Changing a minibinder for shikimate kinase

The target is shikimate kinase from a marine sediment metagenome.

Target sequence: MVISAFCGTGKSYLCEQSFDLKYIEFECWKYDQSEFPSNYVTDVLSRIGEVDIIFVSTNPMSLNLLIKSGVKVILIYPELQLKDEYLSRYINRCSSYDFIKTLSTYWEIWIRESMANKSCQHVVLTQGQYISDVLSQFIKESK

Starting binder sequence: QSLEELKEEFAELYEEYLKTGDMEKFSKKYKKLIKELEKLSSENEEAKRYLEAFNAYQFGSKD

Structure prediction before any mutation:
């Protein structure tokens, strides 16, 4: 399962609650930017099937290339109206001032980018929901 | 050039991509703006913090 998850949706909490799940997170900053996104996507492709969940970036360039490479990506993001709830989540987890300000500035643009995607399955979180609330149900049902 | 100008150019980039879906144009301008931001970050601590926050959203956080 390959997931592109918006910040604050609860990736860490999911991994702590799902004792038997194995996961890998692919962070773009670890890759040579002169070869990005192809170096990133090549590495992701090499690890598909090795773990239960792969977390990938929301970056449009790497996401687009993953999709074009035949990867089924699930987009997990909040409803547009939940800005204040998510800003509170970032504050409560002690995110930096600059991170919170950036998310506040780009909130609408970045959520609308996810909403406009026509190539991925969308999982839209409502008030109070985290990834664990929706994926644990899907994992249970798919067994 | 200035951090505020870079911030405005990033916002315009995402708005244009939302309207057009043109990945080739997005990729070209994104890479240019990131290089300018990285250069500014080497001498400007505010720009460095902005770059880190921006990357935490899209590239994963070091923190």
């Amino acid at each position: 399962m390959v997931i592109s998850a918006f910040c604050g949706t609860g990736k860490s909490y999911l991994c702590e609650q799902s004792f038997d799940l194995k996961y890998i997170e692919f962070e773009c900053w670890k890759y040579d930017q002169s070869e990005f996104p192809s170096n990133y996507v090549t590495d992701v492709l090499s690890r598909i099937g090795e773990v239960d969940i792969i977390f990938v970036s929301t970056n449009p360039m790497s996401l687009n290339l993953l999709i074009k490479s035949g990867v089924k990506v699930i987009l997990i993001y909040p409803e547009l109206q939940l800005k204040d709830e998510y800003l509170s989540r970032y504050i409560n987890r002690c995110s930096s001032y600059d991170f919170i300000k950036t998310l506040s500035t780009y909130w609408e643009i970045w959520i609308r980018e996810s909403m406009a995607n026509k190539s991925c399955q969308h999982v839209v979180l409502t008030q109070g929901q985290y990834i664990s609330d929706v994926l644990s149900q899907f994992i249970k049902e798919s067994k | 050039q200035s951090l505020e100008e870079l911030k405005e150019e990033f916002a315009e980039l995402y708005e244009e991509y939302l309207k057009t879906g043109d990945m080739e144009k997005f990729s070209k301008k994104y890479k240019k703006l990131i290089k300018e931001l990285e250069k500014l970050s080497s001498e400007n601590e505010e720009a460095k913090r902005y770059l880190e926050a921006f990357n935490a959203y899209q590239f994963g956080s070091k923190d």

Every structure here, and every gain, loss or tie, is computed rather than measured.

Problem: Suppose the starting binder carries K62D. Is it predicted to bind the target more poorly?

Solution: No, it is predicted to bind better, and this variant becomes the incumbent, the design on which further changes are made. In the binder's terminal loop, K62 has no stable partner. D62 rests against target G10 and hydrogen bonds to the backbone of G8, G10, K11 and S12. This stretch resembles a phosphate-binding loop, so its backbone NH groups probably welcome a carboxylate.

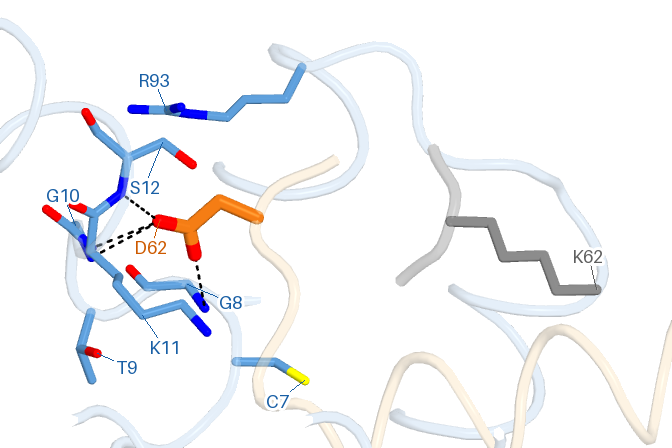
K62D beside target G8, G10, K11 and S12, with the old binder overlaid on the new pose, the old side chain gray, the new one orange and target residues blue. Here and below, any dashes link polar atoms that lie close in one sampled model; the text follows the consensus of the predictions, so the two can differ.

Problem: How does L18Y affect recognition of the target?

Solution: Predicted recognition suffers greatly, and the incumbent stays. In binder helix 1, L18 lies against target R112. Tyrosine also reaches target A116, but binder helix 3 loses contacts with target W29, T58 and F99. The larger ring may shift the binder's seating.

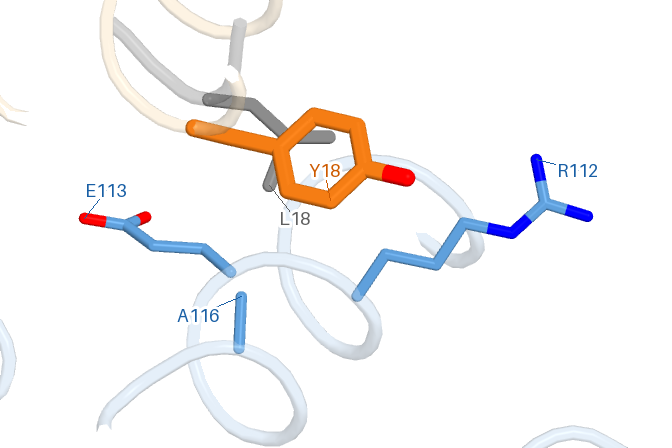
L18Y with target R112, E113 and A116.

Problem: Does E15D favour or disfavour binding to the target?

Solution: It strongly disfavours predicted binding and is dropped. E15, in binder helix 1, leans on target I109, whereas aspartate hardly reaches it. The charge is unchanged, so glutamate's extra methylene is probably what matters against this nonpolar neighbour.

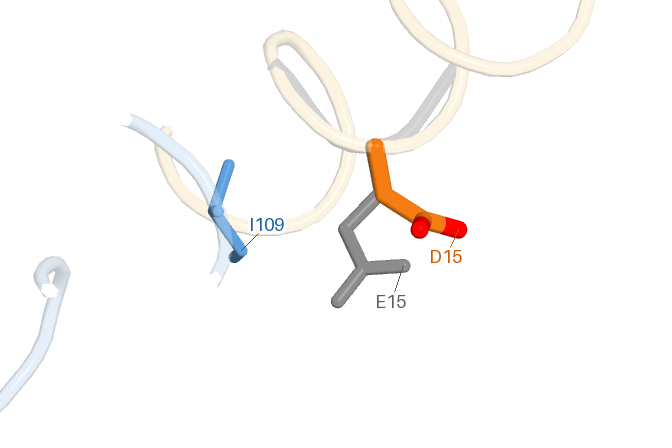
E15D with target I109.

Problem: Suppose Y14F+Y50R is present. Should we expect a poorer binder than the incumbent?

Solution: Yes, a far poorer one is predicted, and neither change is kept. In binder helix 1, F14 retains tyrosine's contacts with target I109 and W110 but exchanges P60 for Y106. In helix 3, Y50's hydrogen bond to target Y106 gives way to an arginine pressed against target K101. Repulsion between these positive charges is plausible, although the effects of the two changes cannot be separated.

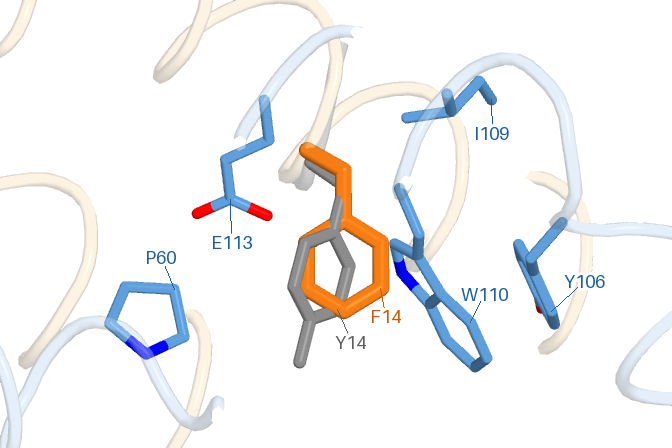
Y14F with target P60, Y106, I109 and W110.

Problem: What does Q58V do to recognition of the target?

Solution: Computed recognition falls far below the incumbent's. Q58, in binder helix 3, hydrogen bonds with target S57, T58 and N59, partly through backbone atoms. The valine variant cannot be placed reliably on the target, so its contacts are unknown. Valine lacks a polar side chain and suits helices less well, and either property could contribute.

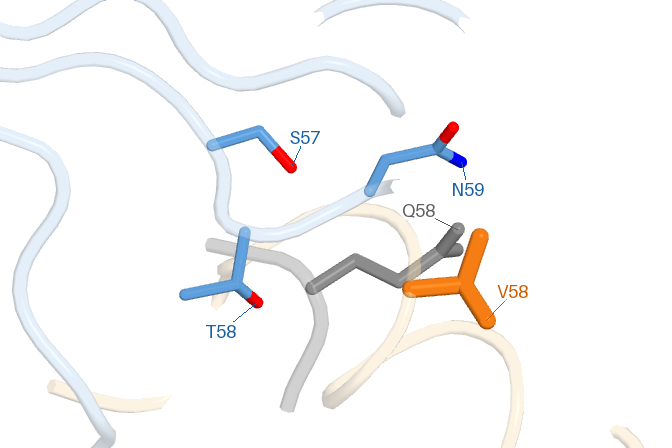
Q58V with target S57, T58 and N59.

Problem: Does L18E work for or against binding?

Solution: It works against predicted binding, so the binder keeps L18. Glutamate touches target R112 as leucine does, but no salt bridge appears despite the opposite charges. This helix 1 position may prefer a nonpolar surface, and the acidic target E113 is also nearby.

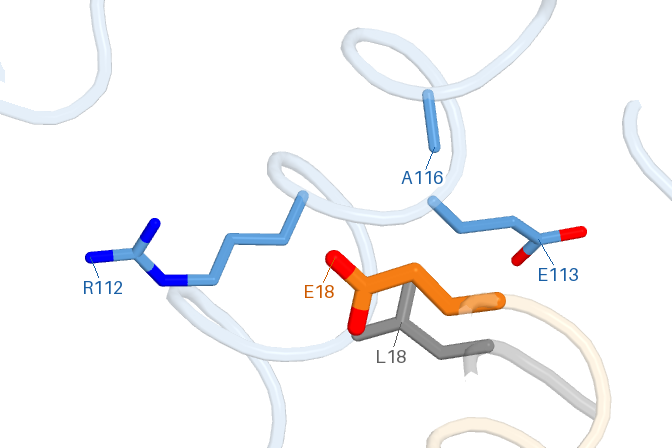
L18E with target R112, E113 and A116.

Problem: Suppose the incumbent acquires L18F+Y30E. Does its predicted binding weaken?

Solution: Yes, it is predicted to weaken greatly, and both changes are discarded. Beforehand, binder L18 meets target R112, and Y30 in binder helix 2 covers target M61. The variant yields no trustworthy arrangement of the complex. A ring at 18 might fit badly, or a charge at 30 might be a poor partner for methionine, but neither cause is established.

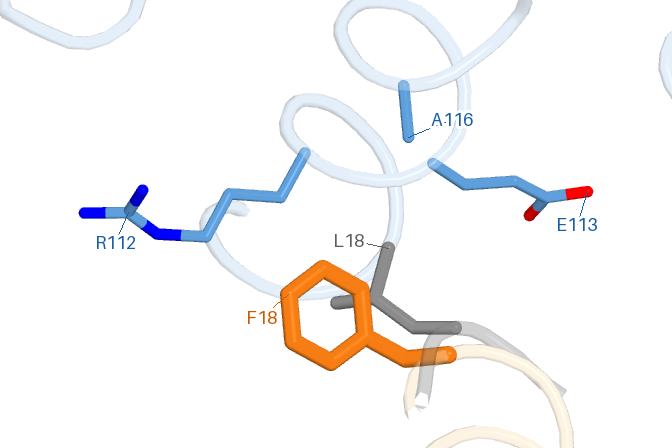
L18F with target R112, E113 and A116, the variant overlaid on the earlier design's pose.

Problem: Can you explain the effect of Y57D on recognition?

Solution: Modelled recognition suffers badly, and the incumbent stands. From binder helix 3, Y57 nestles among target F6, C7, L103 and W110. Aspartate keeps only the W110 contact. It probably leaves this hydrophobic pocket underfilled while placing a charge where it is poorly solvated.

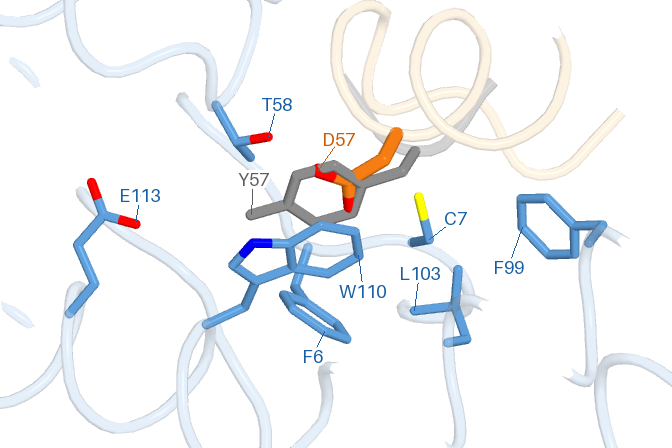
Y57D with target F6, C7, L103 and W110.

Problem: Is S27K favourable or unfavourable for binding?

Solution: It is predicted to be unfavourable and is not kept. Both serine and lysine touch target M61 from binder helix 2. Elsewhere, binder F59 loses target E25, and binder D62 comes near the similarly charged target E27. The local contact does not explain the decline, though these distant differences suggest a shifted pose.

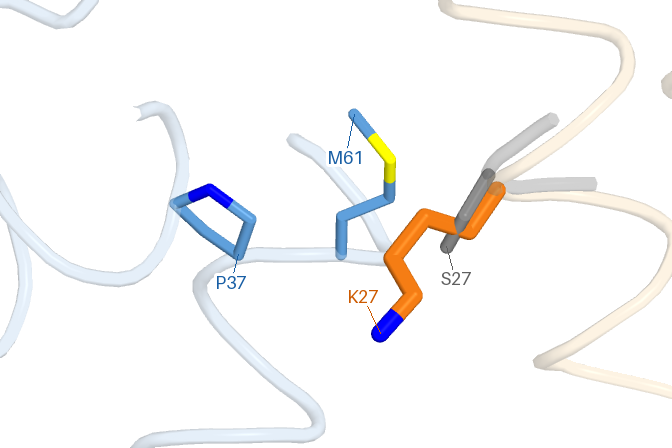
S27K with target P37 and M61.

Problem: With Y17F in place, is the binder expected to be poorer?

Solution: Yes, much poorer in the prediction, so Y17 stays. Both rings rest on target P60 from binder helix 1, and phenylalanine also meets target E113. Losing the hydroxyl may leave that carboxylate beside a wholly nonpolar group, although the contacts scarcely account for so large a drop.

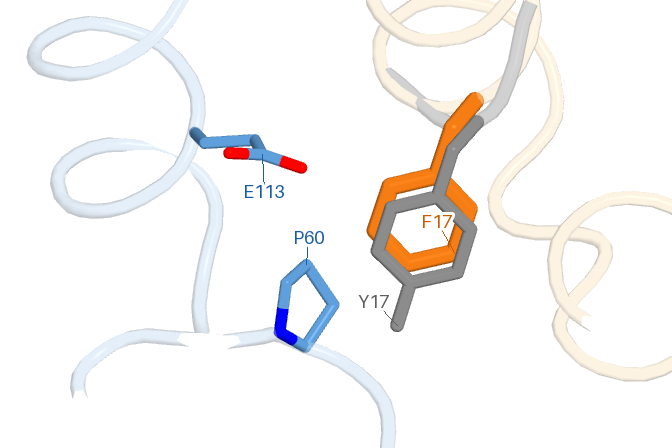
Y17F with target P60 and E113.

Problem: How does recognition respond to Y50F?

Solution: Predicted recognition improves greatly, making K62D+Y50F the incumbent. Y50, in binder helix 3, hydrogen bonds to target Y106. F50 instead packs against target T102 and Y106, while binder A53 trades target D98 for T102. Removing the hydroxyl seems to allow packing worth more than the hydrogen bond.

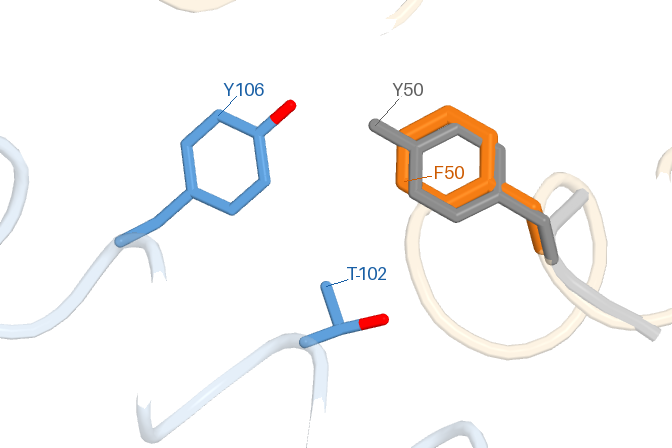
Y50F with target T102 and Y106.

Problem: Does R49Y+D62S favour or disfavour binding?

Solution: It heavily disfavours computed binding, and the incumbent is unchanged. In binder helix 3, Y49 still touches target D98 but cannot form arginine's salt bridge. In the incumbent's loop, D62 engages the backbone of target G8, G10, K11 and S12 and forms a salt bridge with target R93, whereas S62 has only a hydrogen bond to R93. Both changes remove a charge pair, so either or both may be responsible.

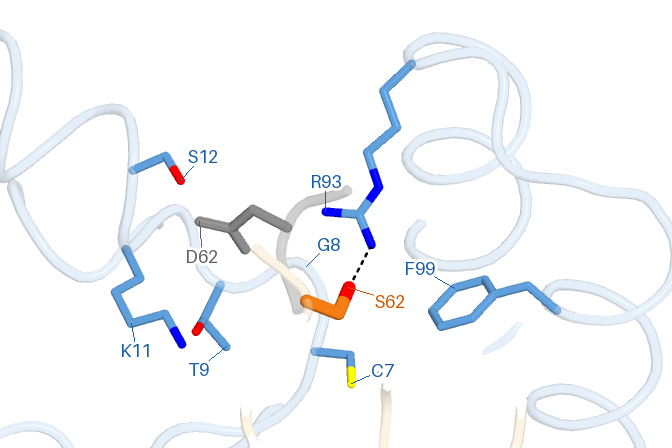
D62S with target G8, K11, S12 and R93.

Problem: Suppose L18I+K31H is added. Is a poorer binder predicted?

Solution: No, a better one is predicted, and both changes join the incumbent. In binder helix 1, I18 keeps leucine's contact with target R112 and adds E113. In helix 2, H31 preserves lysine's hydrogen bond to the backbone of target F36, adds one to that of Q33, and gives up packing against M61. The gain could come from isoleucine's shape, histidine's hydrogen bonding, or both.

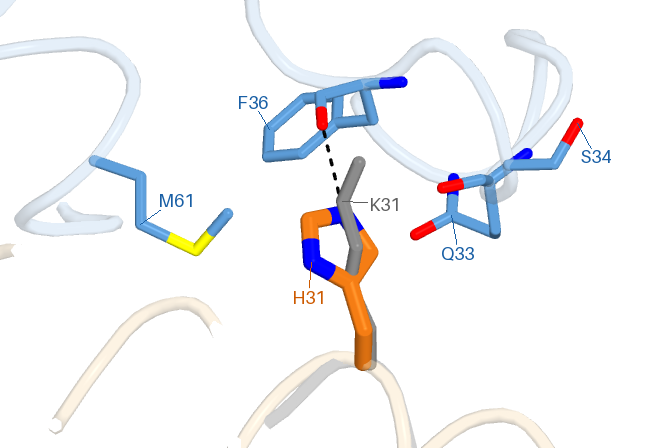
K31H with target Q33, F36 and M61.

Problem: What effect does Y17N have on recognition?

Solution: Predicted recognition looks essentially the same, and the incumbent keeps Y17. This helix 1 position exchanges packing against target P60 for a hydrogen bond to target E113. Since asparagine is tolerated and phenylalanine is not, a polar group may matter more here than a ring.

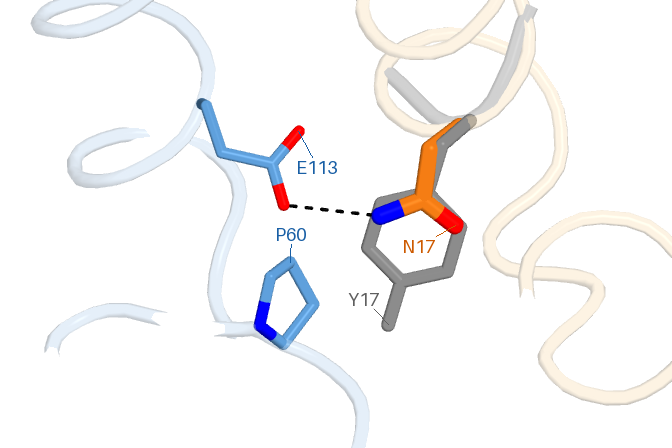
Y17N with target P60 and E113.

Problem: Does D63A help or hinder binding?

Solution: It is predicted to do neither and is not carried forward. The binder's terminal aspartate only grazes target R93 and S95, and alanine likewise brushes target S12 and R93. Binder D62 loses its packing against target S12 without evident cost. Position 63 seems too loosely engaged for its charge to count.

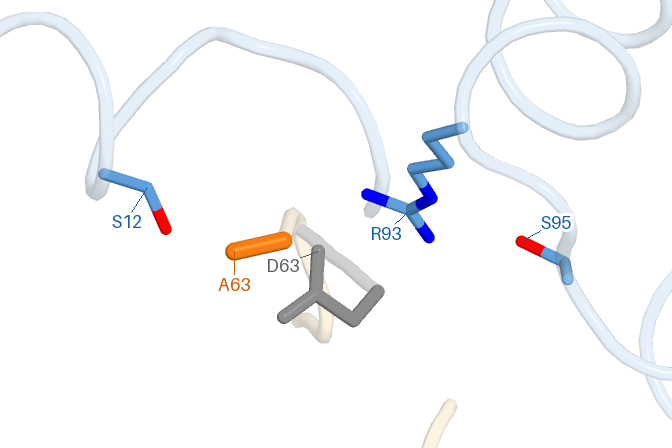
D63A with target S12, R93 and S95.

Problem: Suppose F50Q is present. Is the variant expected to bind more poorly than the incumbent?

Solution: Yes, modelled binding is far poorer, and F50 stays. Glutamine replaces the ring's packing against target T102 and Y106 with a hydrogen bond to T102. Binder H31 also loses its bonds to the target backbone, and a new salt bridge between binder E46 and target K101 does not compensate. This helix 3 site again appears to prefer nonpolar packing.

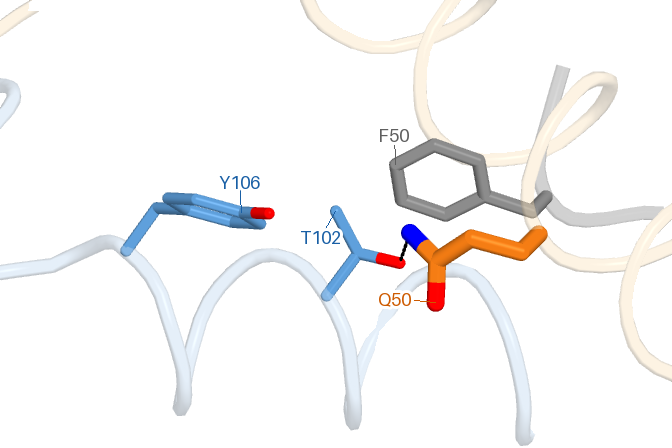
F50Q with target T102 and Y106.

The best design overall carries L18I+K31H+Y50F+K62D. It is predicted to bind far better than the starting binder, with a confidently modelled interface.

Final binder sequence: QSLEELKEEFAELYEEYIKTGDMEKFSKKYHKLIKELEKLSSENEEAKRFLEAFNAYQFGSDD

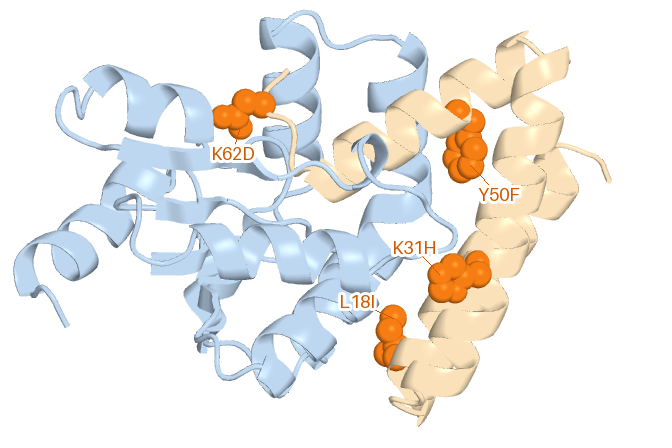
The whole final complex, with the target pale blue, the binder pale orange and side chains that differ from the start as orange spheres.

For this target, the predictions favour aspartate at binder position 62, facing the target backbone around G10 to S12 and the charge of R93. In binder helix 3, they favour phenylalanine at 50 against target T102 and Y106, a large aromatic at 57 in the pocket by target F6 and W110, and glutamine at 58 for hydrogen bonds along target S57 to N59.

In binder helix 1, they favour glutamate's reach at 15, a polar group at 17 and a medium aliphatic side chain at 18, with I18 and helix 2's H31 supported only as a pair. They argue against tyrosine or glutamate at binder position 18, lysine at 27, polar groups at 50 and aspartate at 57. Binder Y14, Y30 and R49 are sensible to retain, although the evidence for each comes only from paired changes.